Client: My target is a YbaB/EbfC family nucleoid-associated protein from Micromonosporaceae: MATATDAMSDRIQELRVTVADGNGLVEVTIDSVGALVDLRLGQRVQRVAPDVVARTIMTTIALAKRQLADHAQEIIGDTLGTDSPAARAIAERVGQQLRDADPAAGDQGEQYGR

My starting antibody Fv, with heavy (HC) and light (LC) chains each numbered sequentially, is: VH: QVQLQESGPGLVKPSETLSLTCTVSGGSISIYYWSWIRQPPGKGLEWIGYINSGGLANYNPSLKSRVTISVDTSKKQFSLKLSSVTAADTAVYYCARLNNYTDSFAFDIWGQGTMVTVSS VL: QSALTQPASVSGSPGQSITISCTGTSSDVEDLDYVSWYQQHPGKAPKFMIYDVSKRASGVSNRFSGSKSGNTASLTISGLQAEDEADYYCSSKLPLTLIAFGGGTKLTVL

Folding the sequences together gives this model.
């Protein structure tokens, strides 16, 4: 039990994801705590307004963090079972940690008041 | 445990659109990239493109003008459309899972492939 | 023209070691560190063998090993067996998350 939990924690801590924007502008790599560990720009950025490049970077980072949270949830479910209350609680905490590390995702115009 | 299966017509006429579907079973489609790769008879593998469950796609630049990949998460399927086909598009078409996380960036699960012939 | 170059064929005798190379036509291979290898027998789908340059897929014999030096990745098969006769493909991540395959190498076991 403790050894499986230690292995799960190690897998999640080592987790990284690389995402491109699909339009030849941006590629980002995010680590398990939501830090941007690599950023690459394509040559097409020279033909696009700087505001568009900046928005694309922020959007791609948000997508990468979401994908990383989803993958961490799968690792937790594989280790502890998808119906385990402990697995759901851990997955919720990890997902929130990644969202808390992404202010752009929280600032995307929360619209629940409508 | 995860399995991929290609389906679609084996014969397509020149200038028409090649359309294939890949069904994902035994696992989730919500993460990873879902990819199409082809192999003309007697030749090598050529990456066509991939898509994630949110619809973010990336394509081989040499094919990008003719290719569309789409995903239907409710059916656990993703598809390939290749327009304006010629005899050069005759190939075995594979769907494959691309693991874009951490130590991988590799096609770790493959379908069995389906032959598509472009002929009058 | 593939971004990754492989020899068209290599050959060896049973029990020997052979190496198949995969060379980037730019510095992209070295920057990516995500080289993978696939084995394909005639009429079959490719089989996932090696990822991240040197890590073996589950169930793959330790006779298969991968390495990289500069912009050239290598697949080494030791203790060559008749069943190893197949086509071998390398693949690499390119910038902006594009993908390339090498042209493939036919391994003949003499």

Where does it sit?

Consultant: It covers target strand residues V17 to A20, V26 and E27, nearby loops, and a helix face around Q67 and H71. All structures and outcomes here are computed predictions, untested by experiment.

Client: LC K93 in CDR-L3 forms a salt bridge with target E27. True or false: K93->R strengthens binding.

Consultant: False; predicted binding gets weaker. The model cannot place this mutant reliably, so the cause is uncertain, but keeping the charge appears insufficient.

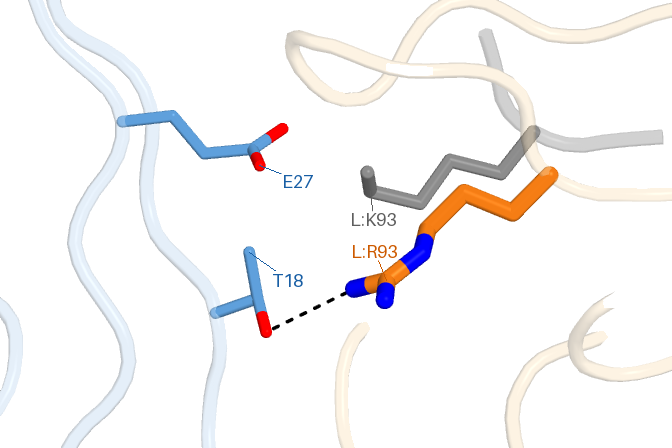
LC K93->R near target T18 and E27, with the old side chain gray, the new one orange and target residues blue. These views use one predicted model apiece and draw its polar contacts as dashes; a bond that most other predictions lack is treated as absent in the text.

Client: HC G54 in CDR-H2 has no stable target contact. Any binding benefit from G54->E?

Consultant: Yes, a predicted benefit, and this becomes the template. The glutamate pairs with target R66, probably anchoring the loop to the helix. HC Y32 also gains a hydrogen bond to target E74, and HC Y33 one to Q67.

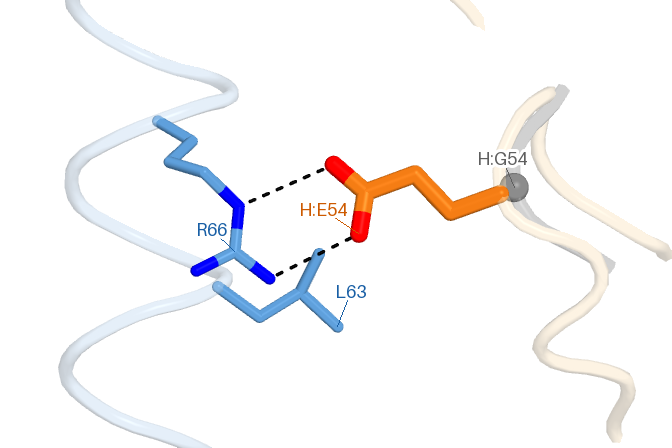
HC G54->E with target L63 and R66.

Client: HC D103 in CDR-H3 only grazes target R16. How would you classify D103->G?

Consultant: Affinity-reducing, by prediction. Glycine still grazes R16, but HC Y101 stops resting against target V17 and Q67. Added flexibility may unsettle the loop.

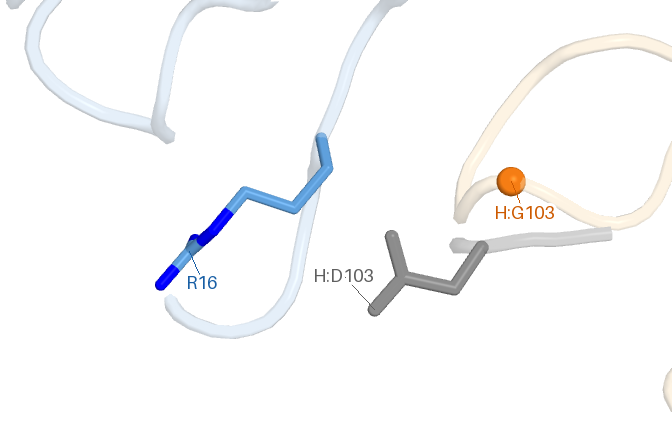
HC D103->G with target R16.

Client: HC A106 in CDR-H3 makes no lasting target contact. Does A106->Y strengthen binding?

Consultant: No, predicted binding is essentially unchanged. Tyrosine finds no partner either. Elsewhere, HC Y32 loses target H71 and LC D33 loses its salt bridge with target R40, at no evident cost.

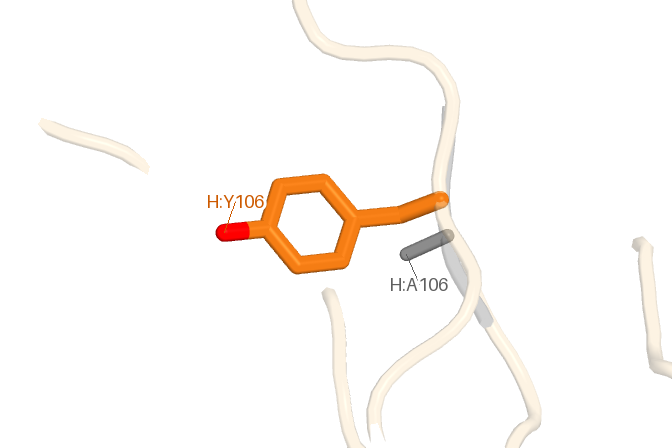
HC A106->Y, with no target residue close enough to show.

Client: HC Y32 in CDR-H1 lies against target H71 and hydrogen-bonds to E74. Any benefit from Y32->E?

Consultant: None; it's a predicted liability. Both contacts vanish, and HC N100 and Y101 lose some of theirs. Glutamate lacks the ring, and E74 probably repels it.

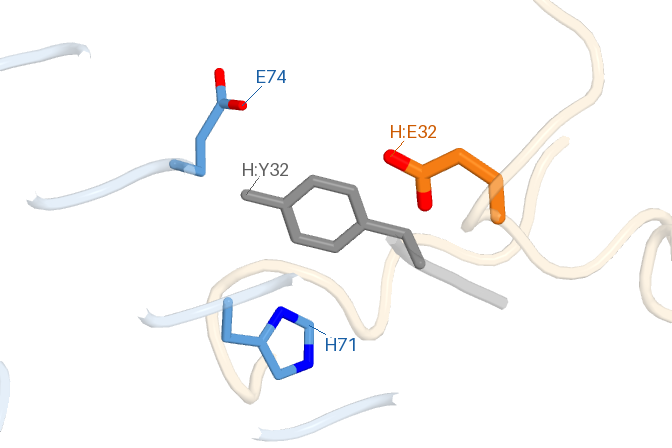
HC Y32->E with target H71 and E74.

Client: Next door, HC Y33 leans on target Q67 and hydrogen-bonds to it. Classify Y33->T.

Consultant: Affinity-reducing in the model. Threonine makes no stable target contact, although HC E54 now touches target L63.

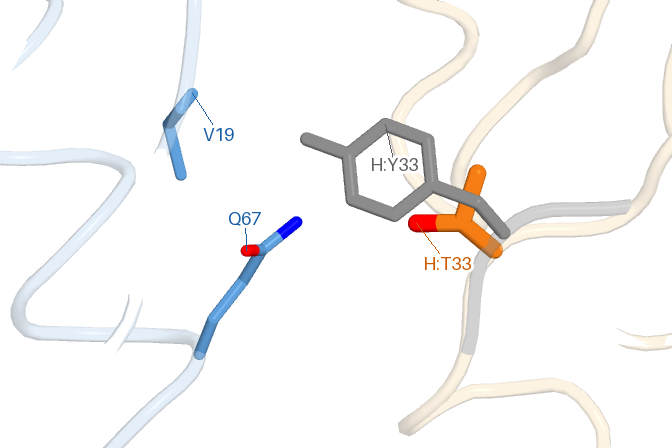
HC Y33->T with target V19 and Q67.

Client: True or false: HC Y33->I, replacing that same Q67 partner, strengthens binding.

Consultant: False; computed binding is essentially unchanged. Isoleucine also loses Q67, so that loss alone cannot explain the threonine result. Hydrophobic bulk may compensate, or perhaps a new backbone bond between HC N100 and target T18 does.

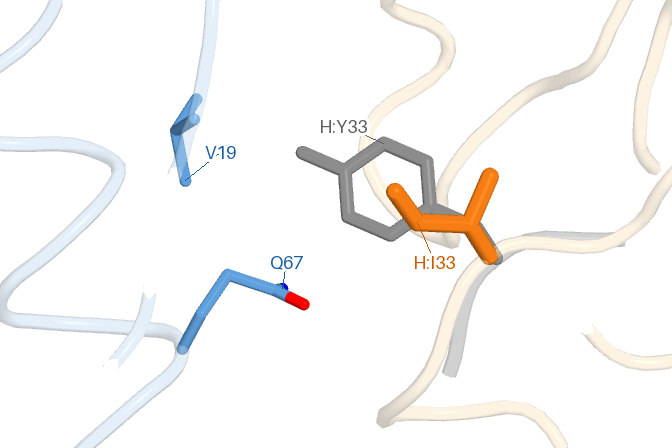
HC Y33->I with target V19 and Q67.

Client: LC T97 in CDR-L3 hydrogen-bonds to target E27 through backbone and side chain. Any benefit from T97->S?

Consultant: Yes, a predicted benefit, making this the template. Serine keeps both bonds, and HC N100 gains a backbone pairing with target T18. LC K93 moves away from the like-charged target R40, though LC D33 loses its bridge there. These shifts may contribute, but the local contacts don't explain the gain.

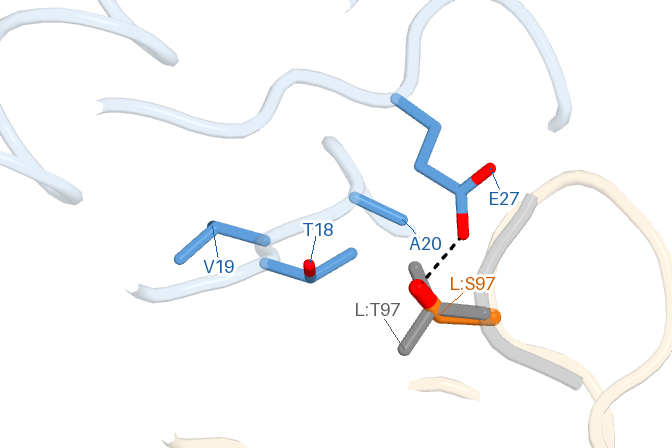
LC T97->S with target T18, V19, A20 and E27.

Client: In this template, HC D103 has no persistent target contact. How does D103->G classify here?

Consultant: Affinity-reducing again, by prediction. Glycine makes no contact, while HC N100 loses its backbone pairing with target T18 and HC T102 loses a bond to R16. The aspartate probably supports the loop's shape.

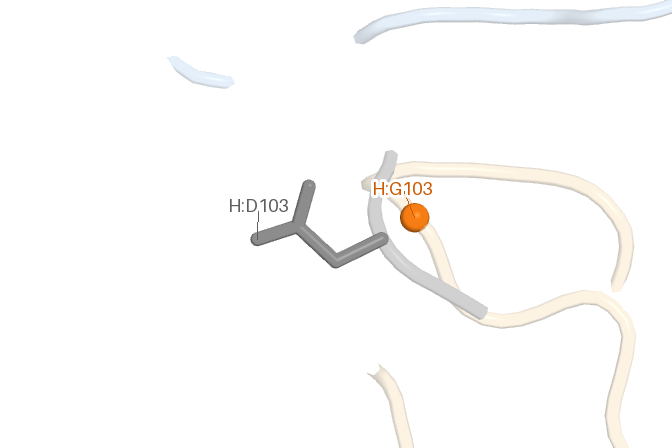
HC D103->G, with no target residue within drawing range.

Client: HC N100 in CDR-H3 makes two hydrogen bonds to the backbone of target T18. Does N100->I strengthen binding?

Consultant: No, modelled binding is about the same, so asparagine stays. Isoleucine loses those bonds but nestles against target V17, and HC Y101 gains a bond to Q67. The exchange seems to balance out.

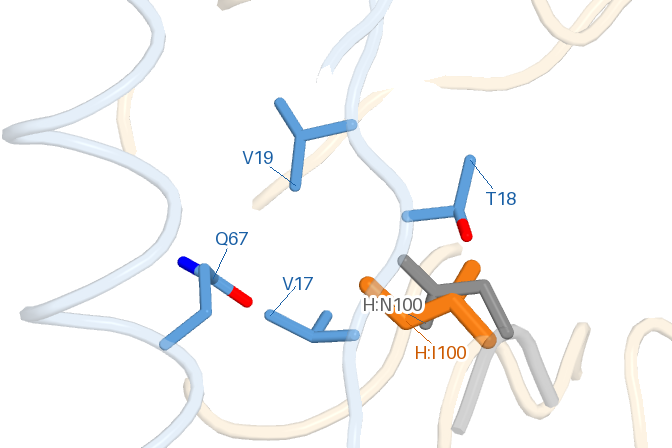
HC N100->I with target V17, T18, V19 and Q67.

Client: HC E54 forms a salt bridge with target R66. Any benefit from E54->D?

Consultant: No predicted benefit, no harm. Aspartate keeps the bridge, suggesting that charge matters more than length. The template keeps glutamate.

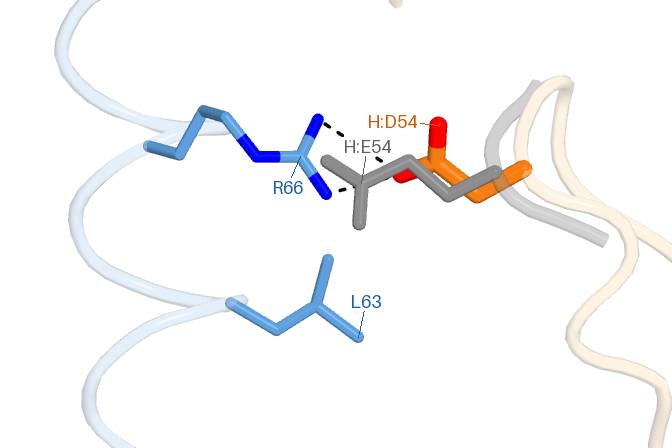
HC E54->D with target L63 and R66.

Client: LC L94 in CDR-L3 just brushes target E27. Classify L94->I.

Consultant: Neutral in the model. Isoleucine makes equally little contact, so the target probably senses little difference.

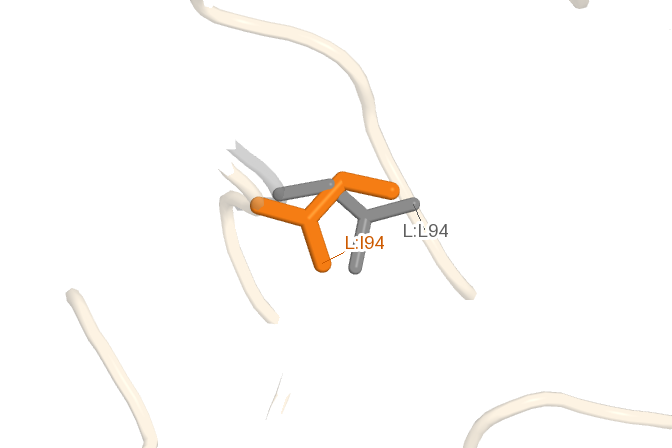
LC L94->I, with no target residue near enough to draw.

Client: HC L56 in CDR-H2 rests against target D21 and L63. True or false: L56->Y strengthens binding.

Consultant: False; predicted binding is essentially unchanged, and leucine stays. Tyrosine keeps L63 and loses D21. Either side chain apparently covers L63 adequately.

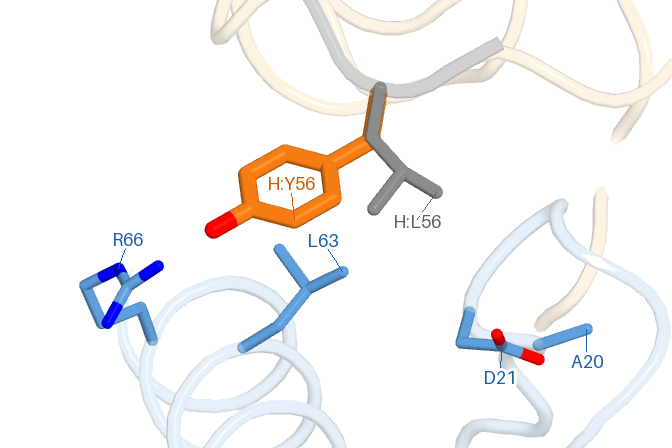
HC L56->Y with target A20, D21, L63 and R66.

Client: LC S97 holds two hydrogen bonds to target E27. Any benefit from S97->I?

Consultant: Yes, a predicted benefit, and it becomes the template. Isoleucine gives up those bonds and lies across target T18, V19, A20 and E27. Burying this strand surface probably outweighs their loss. HC S30 also gains a backbone bond to target Q67, and LC D33 regains target R40.

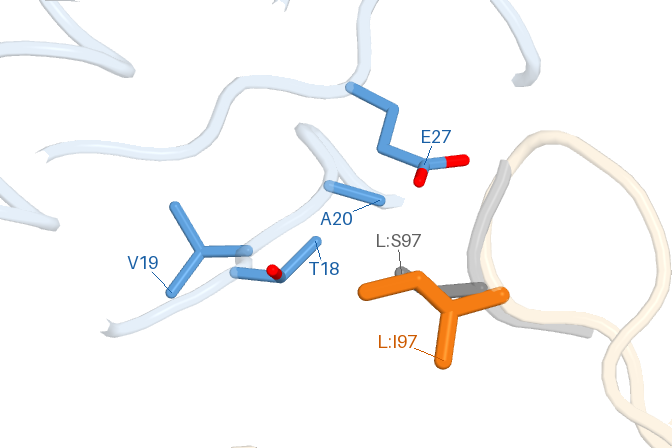
LC S97->I with target T18, V19, A20 and E27.

Client: LC L96 fits against target G24, V26, E27 and G42, with a backbone bond to E27. Classify L96->K.

Consultant: Strongly affinity-reducing, by prediction. Lysine touches only target G42 and Q43, while LC I97 loses target T18 and HC L56 loses D21. A charge likely suits this largely nonpolar patch poorly, disturbing the wider fit.

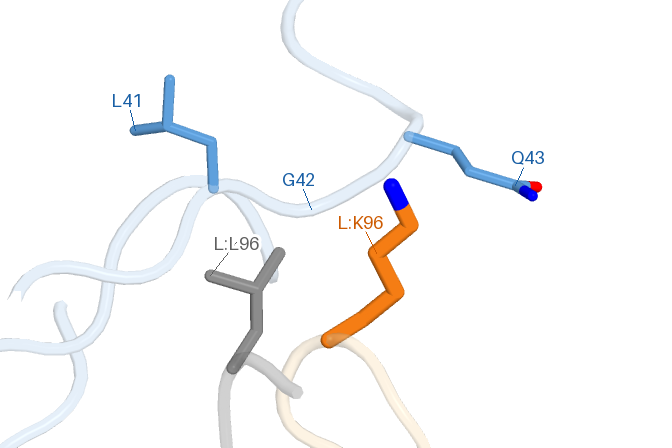
LC L96->K with target L41, G42 and Q43, the old binder overlaid on the new pose.

Client: HC T102 in CDR-H3 makes two hydrogen bonds to the backbone of target R16. Does T102->D strengthen binding?

Consultant: No, computed binding is essentially unchanged. Aspartate preserves both bonds and touches target L15, while LC D33 loses target R40. Either side chain seems able to serve that backbone.

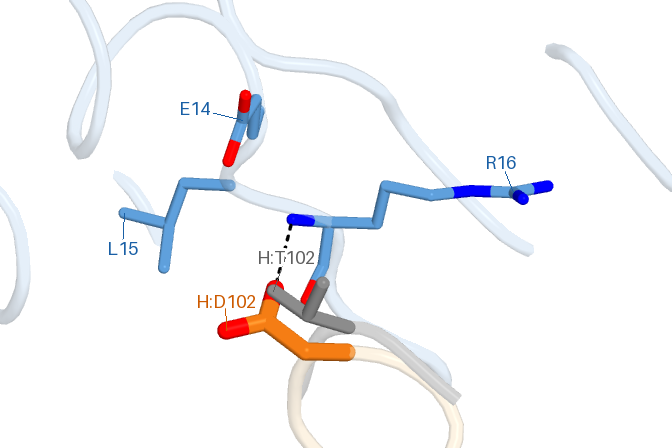
HC T102->D with target E14, L15 and R16.

Client: Which design is best overall?

Consultant: The one carrying HC G54->E + LC T97->I, the latter reached through serine. It is predicted to bind far better than the start, with a confidently modelled interface. Its sequence is: VH: QVQLQESGPGLVKPSETLSLTCTVSGGSISIYYWSWIRQPPGKGLEWIGYINSEGLANYNPSLKSRVTISVDTSKKQFSLKLSSVTAADTAVYYCARLNNYTDSFAFDIWGQGTMVTVSS VL: QSALTQPASVSGSPGQSITISCTGTSSDVEDLDYVSWYQQHPGKAPKFMIYDVSKRASGVSNRFSGSKSGNTASLTISGLQAEDEADYYCSSKLPLILIAFGGGTKLTVL

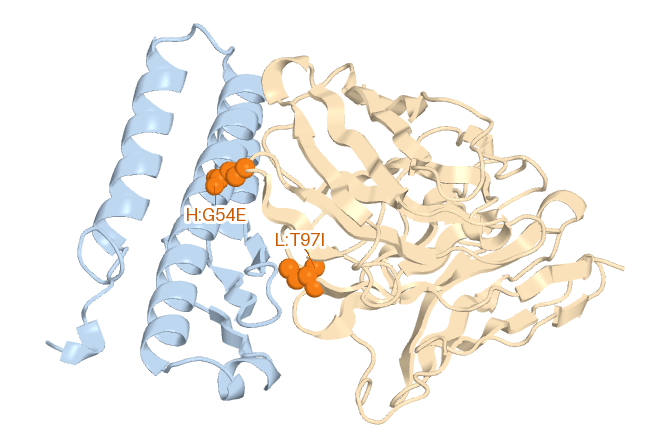
The final complex, target pale blue and binder pale orange, with side chains that differ from the start as orange spheres.

Client: What does this target want from a binder?

Consultant: On the strands, the predictions favor hydrophobic side chains: leucine at LC 96 against target G24, V26 and G42, and isoleucine at LC 97 across T18 to A20. They also favor keeping LC K93 paired with target E27.

On the helix, they favor an acid at HC 54 for target R66, with HC I31, Y32 and Y101 gathered around H71. HC N100 and T102 bond to the target backbone at T18 and R16, though isoleucine and aspartate, respectively, are tolerated. HC 33 accepts tyrosine or isoleucine, and HC 56 leucine or tyrosine.

They disfavor lysine at LC 96 most of all, along with arginine at LC 93, glutamate at HC 32, threonine at HC 33 and glycine at HC 103, a position that seems to matter despite making almost no target contact.